The target is superoxide dismutase [Cu-Zn] isoform X1 from Folsomia candida.

Target sequence: MIPKILVVGILLIHQSQGQPPQQQITKAVACFNIGNEKSGVNGVLEIYQDPSGSAVYITGQISGLQPNTVHGFHVHQFGDVRQGCDSLGGHFNPWNQSHGGPWDYARHVGDLGNIKADATGQATVNIWDSLISLNGVNSIVGRGFAIHEKEDDLGRGSNPESRMNGNSGPRIACGIIGVL

Starting minibinder sequence: NEAEMYAFYRRRYKKNVEKYRQYYRKYKSSSDPEERKTYKFLADAYRHHAKQMKKNLDELDREAQQ

A model of the two together, with the target as the first chain:
């Protein structure tokens, strides 16, 4: 039986010999080129980690939406697109919360609310969120964004589906969140 | 429960106000146009989040008075 002092000494020596510098992901990108054959929805979003590490900024343009419409926008659990956007799974929800809006206490980590198309069918995305991250347990890296056909009711609808998915309907385009 | 929700919104309100002030000071002290744009954007974002937390707190206060 190895003495407890020797085991602690081995762990301390192992730690003091250094781990590789912790690699912090500060930038990511998602191209919306999946599941969009019928919708024609497309675009690129860039994702930046706030310098303090406390929030994430998502910016870019989405084109091909119906003019003057509102669409649910979420991070889904998986980066699996072997079955189009359906294999992304549900909203990224590591804390087992109900569906909500981005400012609610009860929300999925992936609940980023809505994007809005202008009169030309283009949505300018500028989302600042303090729950998602590019690092740690709430990391969205390697997962997928999905744009939905309908508006997310932010969990305020009258039916049970509101608190599950916001009644956002089918996914009309998605993109995998890759390290940049 | 309502007490946990209230504590959550208060904690986030205070954190966002602190971040707003931090980036607003950087904005005020910077002379580089690109830095100023970045710091003002960050300050405005944290200010917006703080306003949203305050709105949620006010809603909880109104519900408690019913």
């Amino acid at each position: 039986m190895i003495p407890k002092i020797l085991v602690v000494g081995i762990l301390l020596i192992h730690q003091s010999q250094g781990q590789p510098p912790q690699q912090q992901i500060t930038k990511a990108v998602a191209c919306f080129n999946i599941g969009n054959e019928k919708s024609g929805v497309n675009g690129v979003l860039e994702i930046y980690q706030d310098p303090s590490g406390s929030a994430v900024y998502i910016t870019g343009q989405i084109s091909g939406l119906q003019p003057n419409t509102v669409h649910g926008f979420h991070v889904h659990q998986f980066g699996d697109v072997r079955q189009g956007c359906d294999s992304l799974g549900g909203h990224f929800n590591p804390w087992n919360q109900s569906h909500g809006g981005p400012w609610d206490y009860a929300r999925h980590v992936g609940d980023l609310g809505n994007i809005k198309a202008d009169a030309t069918g283009q949505a300018t995305v500028n989302i600042w969120d303090s729950l998602i991250s590019l690092n740690g347990v709430n990391s969205i890296v390697g997962r997928g964004f999905a744009i939905h056909e309908k508006e997310d009711d932010l969990g305020r609808g009258s039916n049970p589906e509101s608190r599950m998915n916001g009644n956002s309907g089918p996914r009309i385009a998605c993109g995998i969140i890759g390290v940049l | 429960n309502e007490a946990e929700m209230y504590a959550f919104y208060r904690r986030r309100y205070k954190k966002n106000v602190e971040k707003y002030r931090q980036y607003y000071r950087k904005y005020k002290s910077s002379s580089d146009p690109e830095e100023r744009k970045t710091y003002k954007f960050l300050a405005d974002a944290y200010r917006h989040h703080a306003k949203q937390m305050k709105k949620n707190l006010d809603e909880l206060d109104r519900e408690a008075q019913q």

All structures and binding effects here are computed predictions, not experimental findings.

Problem. What consequence do the binder mutations F41M, L42F and H49N have for binding?

Solution. Predicted binding becomes far stronger, and this variant becomes the template, the design that further steps build on. The start has no reliable placement on the target. Now, along the binder's second helix, Met41 rests on target Tyr48 and Tyr57, Phe42 on target Tyr48, Gln49 and Asp50, and Asn49 on target Trp103. Covering aromatic surface plausibly anchors the helix, though no single mutation can be credited.

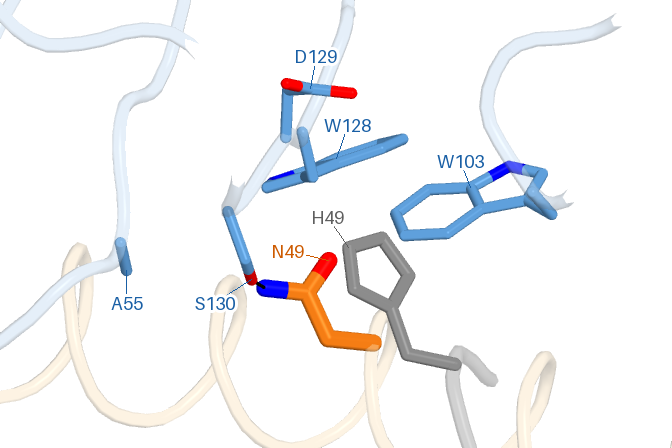
H49N near target Ala55, Trp103 and Trp128 to Ser130, with the old side chain gray, the new one orange and target residues blue. Throughout, dashed lines are the polar contacts of just the one model drawn; the text follows the consensus of the predictions, so the two can differ.

Problem. Would Y9R and N16E strengthen the binder's grip?

Solution. No, the predicted grip is far weaker, with no dependable pose. In the first helix, binder Tyr9 hydrogen-bonds to the backbone of target Tyr105, whereas binder Asn16 has no lasting contact. Losing the tyrosine is therefore the likelier cause.

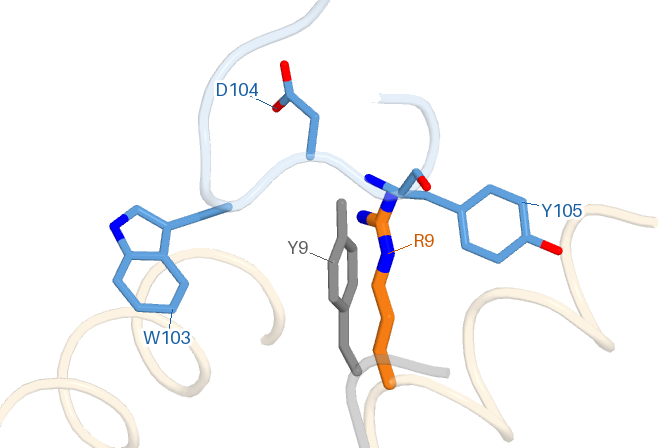
Y9R, laid onto the earlier pose, beside target Trp103, Asp104 and Tyr105.

Problem. If the template acquires K19M, Y46L and Q52S, which way does binding move?

Solution. Sharply downward, by prediction, and the binder finds no settled position. In the template, Lys19 forms a salt bridge with target Asp50, Gln52 lies against target Trp103, and Tyr46 hydrogen-bonds to target Asp50 and the backbone of Ser54 and Ala55. Leucine has no hydroxyl for those bonds, which may release this target loop.

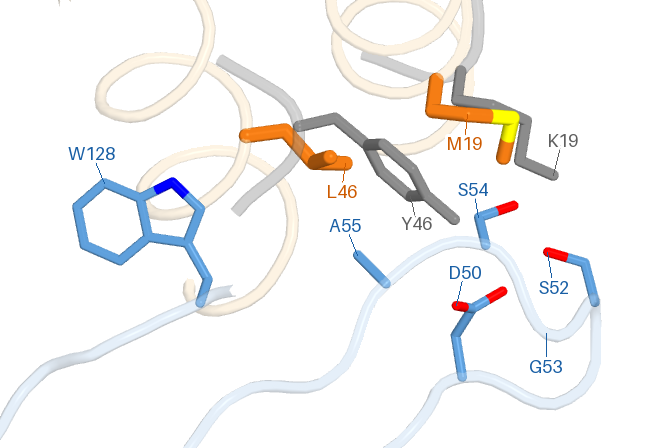
Y46L and K19M with target Asp50, Ser52 to Ala55 and Trp128.

Problem. Is the E4I, F42H and N49H variant predicted to strengthen or weaken binding?

Solution. It is predicted to weaken binding greatly, leaving no clear pose. Binder Glu4 only grazes target Tyr105, so the other mutations seem more important. They put a smaller, more polar ring where binder Phe42 meets target Tyr48, and restore the starting histidine where binder Asn49 meets target Trp103.

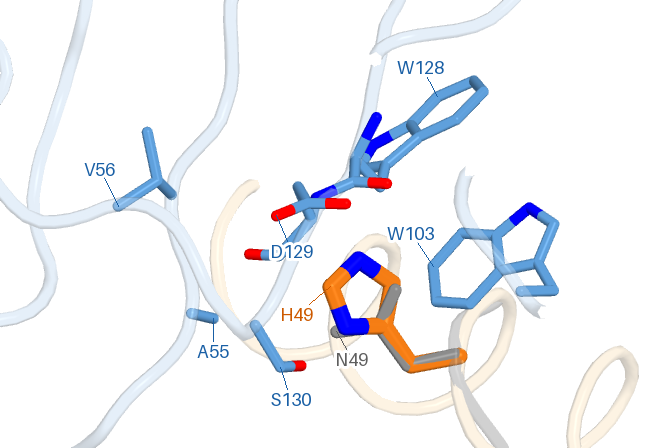
N49H, laid onto the earlier pose, near target Ala55, Trp103 and Trp128 to Ser130.

Problem. Where does the F8Y, R12H and H48L variant stand relative to the template?

Solution. Far behind in predicted binding, without a trustworthy placement. The template's Phe8 sits against target Tyr105 and its His48 against target Trp103 and Trp128, while its Arg12 makes only marginal contact. Disturbing either set of ring contacts could be responsible.

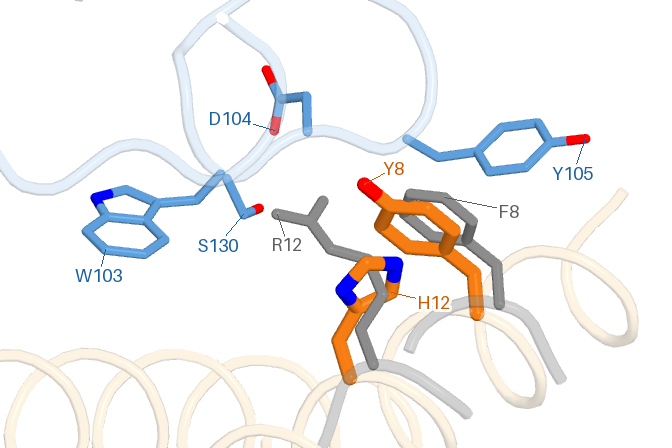
F8Y and R12H beside target Trp103 to Tyr105 and Ser130.

Problem. Which tag fits the K19M and H48Q variant: better, worse or tie?

Solution. Worse, by a large predicted margin. Binder Met19 gives up lysine's salt bridge to target Asp50 and hydrogen bonds to target Ser52, while binder Gln48 loses histidine's hold on both target tryptophans. Binder Met41 and Phe42 also leave target Tyr48, and binder Phe42 and Tyr46 pick up target Trp128, suggesting that the disturbance spreads along the helix.

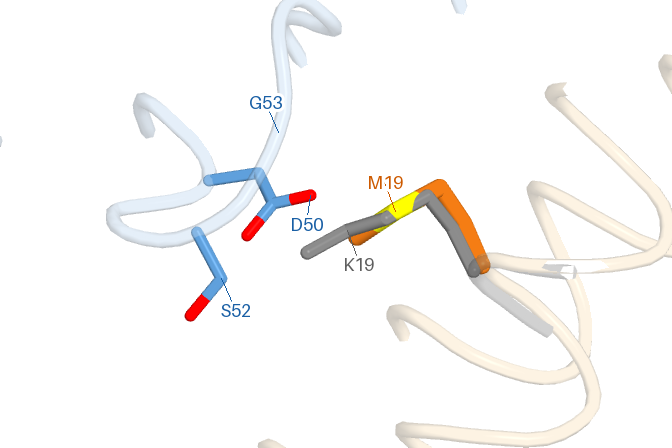
K19M beside target Asp50, Ser52 and Gly53.

Problem. What do R12K, Q52S and N56H do to binding?

Solution. Predicted binding becomes much weaker. Local contacts hardly explain this: binder position 12 loses only glancing contacts, Ser52 still meets target Trp103, and binder His56 keeps the bond to that residue's backbone while adding target Asp104 and Tyr105. The cost may lie elsewhere, as binder Phe42 leaves target Tyr48, binder Asn49 leaves target Trp103, and binder Tyr46 loses its hydrogen bond to target Ala55.

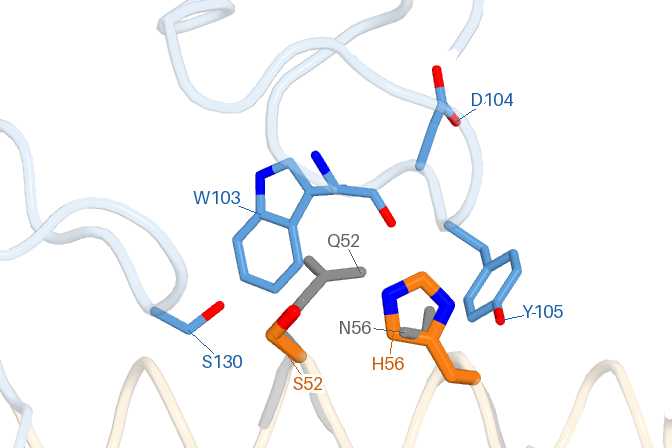
N56H and Q52S near target Trp103 to Tyr105 and Ser130, with the old binder laid onto the new pose.

Problem. Would R12T, Y23K and Y46R tighten the binder's hold?

Solution. No, the modelled hold is far weaker and no reliable pose remains. Binder Arg12 is peripheral, but binder Tyr23 and Tyr46 both press against and hydrogen-bond to target Asp50. Two flexible, positive side chains apparently cannot replace that arrangement, despite complementing its charge.

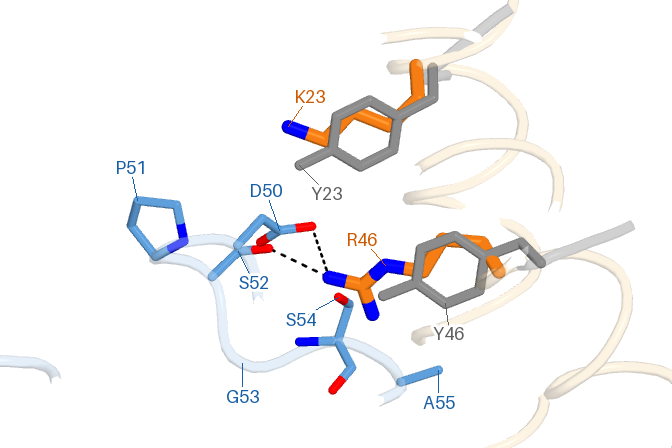
Y46R and Y23K along the target loop from Asp50 to Ala55.

Problem. Suppose the template takes on Y23A and Q52E: in which direction does binding go?

Solution. Steeply downward, the prediction says. Binder Glu52 retains the contact with target Trp103, but binder Ala23 is too short to reach target Asp50 and Ser52 as tyrosine does. Binder Lys19 also loses its salt bridge and a hydrogen bond there, so a loosened hold on this loop is a reasonable explanation.

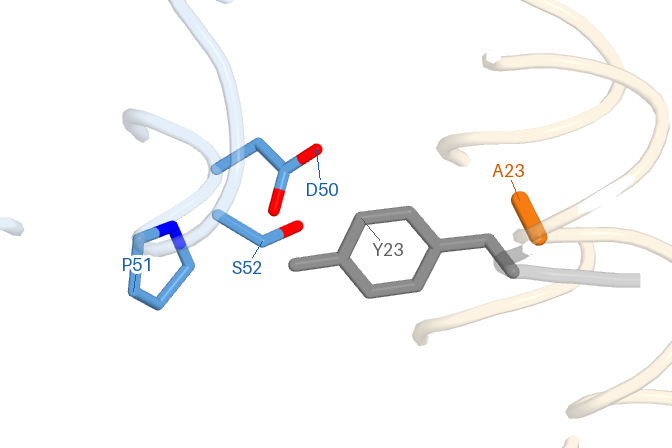
Y23A beside target Asp50, Pro51 and Ser52.

Problem. Are R12Y, K19S and N49F expected to strengthen or weaken binding?

Solution. They are expected to weaken it. Binder Tyr12 gains a hydrogen bond to target Ser130, and binder Phe49 trades target Trp103 for Ala55 and Trp128 to Ser130. However, binder Ser19 loses lysine's bonds to target Asp50 and Ser52, and binder Met53 leaves target Trp103. The losses seem to outweigh the gains.

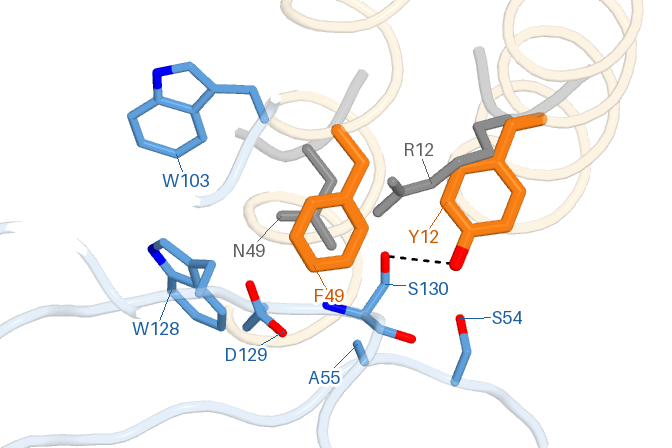
N49F and R12Y near target Ala55, Trp103 and Trp128 to Ser130.

Problem. How does the K19M and Y23K variant compare with the template?

Solution. It is ahead in predicted binding and becomes the new template. Binder Met19 only brushes the target loop, but binder Lys23 now supplies a salt bridge to target Asp50 and, like the tyrosine it replaces, a hydrogen bond to target Ser52. The charge has effectively moved one helical turn. Both mutations appear in earlier losing steps, so their value probably depends on being paired, or on keeping binder Tyr46 and His48.

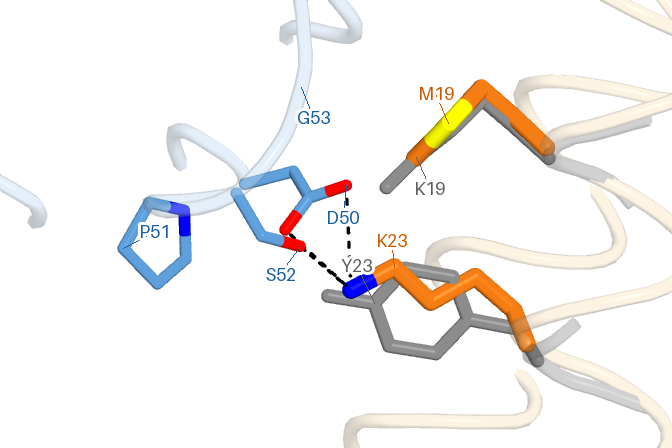
Y23K and K19M beside target Asp50 to Gly53.

Problem. Is the K23N and D44I variant better, worse or a tie?

Solution. Worse, as modelled. Binder Ile44 lies against target Trp128, which aspartate scarcely reaches, but the short, neutral binder Asn23 loses the bonds to target Asp50 and Ser52. Extra nonpolar contact apparently does not repay that loss.

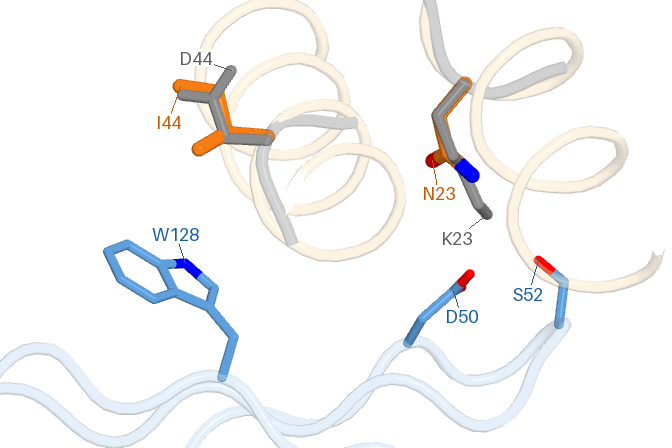
K23N and D44I with target Asp50, Ser52 and Trp128.

Problem. What effect do Y9L and K23R have on binding?

Solution. Computed binding becomes far weaker. Binder Arg23 preserves lysine's bonds to target Asp50 and Ser52. Binder Leu9, however, loses tyrosine's packing and backbone hydrogen bond with target Tyr105 and merely skims target Trp103. That points to position 9, although a cost from arginine cannot be excluded.

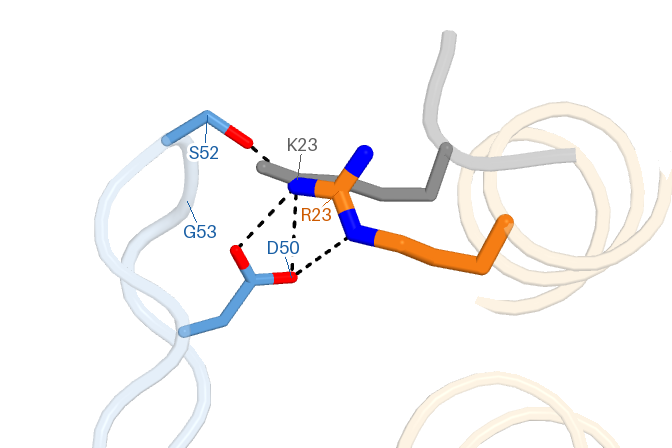
K23R beside target Asp50, Ser52 and Gly53.

Problem. Would Y9F and N49L give the binder a firmer grip?

Solution. Yes, predicted binding strengthens, and both mutations join the template. Binder Phe9 loses the hydrogen bond but stays against target Tyr105, suggesting that the ring matters more than the hydroxyl. In the outgoing template, Asn49 only grazes target Trp128, Asp129 and Ser130; leucine nestles against all three, plus target Ala55 and Trp103. A branched nonpolar side chain plausibly suits this tryptophan-flanked site.

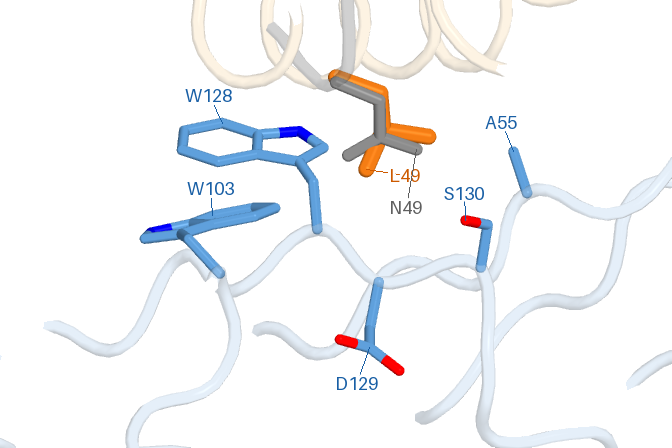
N49L among target Ala55, Trp103 and Trp128 to Ser130.

Problem. If F8T and H48Q enter the template, where does binding head?

Solution. Far downward, according to the prediction. Binder Thr8 loses the contact with target Tyr105, and binder Gln48 that with target Trp128. The binder shifts, gaining contacts near its N terminus but pulling its Met41 and Phe42 off target Tyr48 and bringing its Arg12 near the like-charged target Arg107. The two lost rings may help hold the helices in place.

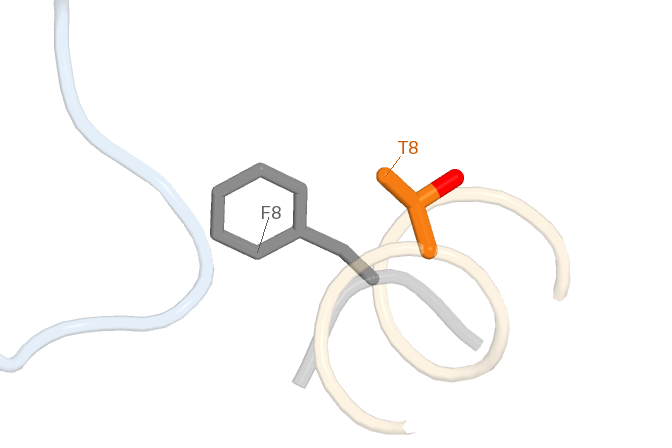
F8T, with the old binder laid onto the new pose and no target residue close enough to draw.

Problem. Is binding predicted to strengthen or weaken with A45G and K54Q?

Solution. It is predicted to weaken greatly. Binder position 54 has no stable target contact either way, while binder Gly45 lacks the methyl group that rests on target Trp128 and may also destabilize the helix. The pose changes: binder Phe8 and Phe9 leave target Tyr105, and new hydrogen bonds from binder Tyr13 and Tyr20 apparently do not compensate.

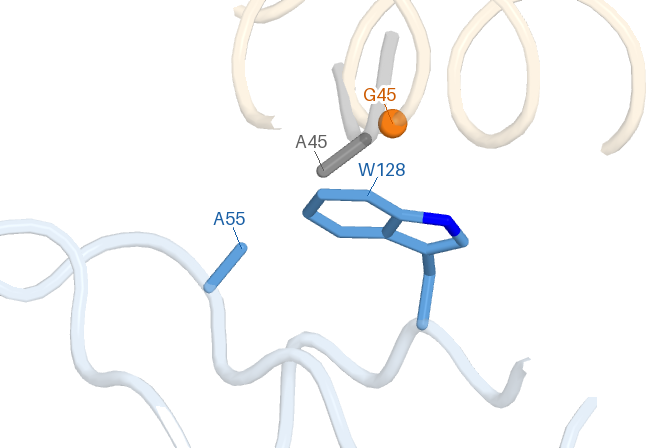
A45G beside target Ala55 and Trp128.

The best design carries Y9F, K19M, Y23K, F41M, L42F and H49L, and is predicted to bind far better than the start.

Final sequence: NEAEMYAFFRRRYKKNVEMYRQKYRKYKSSSDPEERKTYKMFADAYRHLAKQMKKNLDELDREAQQ

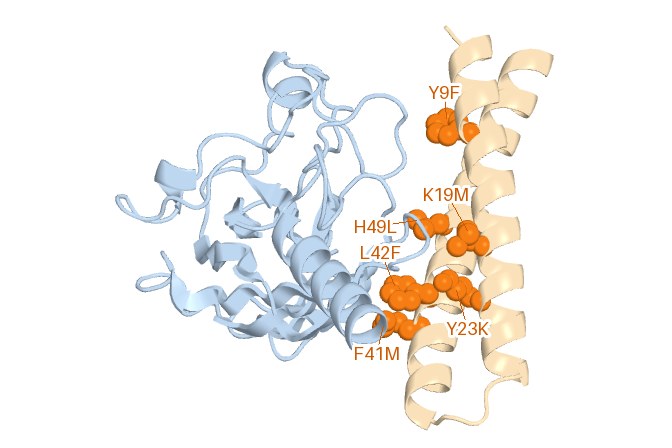
The final complex, with the target pale blue, the binder pale orange and side chains that differ from the start as orange spheres.

The predictions favor a binder that covers the target's aromatic residues and holds its Asp50 loop with polar bonds. For the first job, they favor binder Met41 and Phe42 over target Tyr48, aromatic rings at binder positions 8 and 9 against target Tyr105, and leucine at binder position 49 against target Trp103 and Trp128. Binder Ala45 and His48 also meet target Trp128, while binder Gln52 and Asn56 engage target Trp103. For the loop, they favor binder Tyr46 together with a lysine that reaches target Asp50, best at binder position 23 alongside Met19.

Because every step combines mutations, these individual preferences are inferences. The predictions disfavor variants that remove the binder's rings at 8, 9, 46 or 48, put short neutral residues at 23 or glycine at 45, or gain new packing at the price of the salt bridge to target Asp50.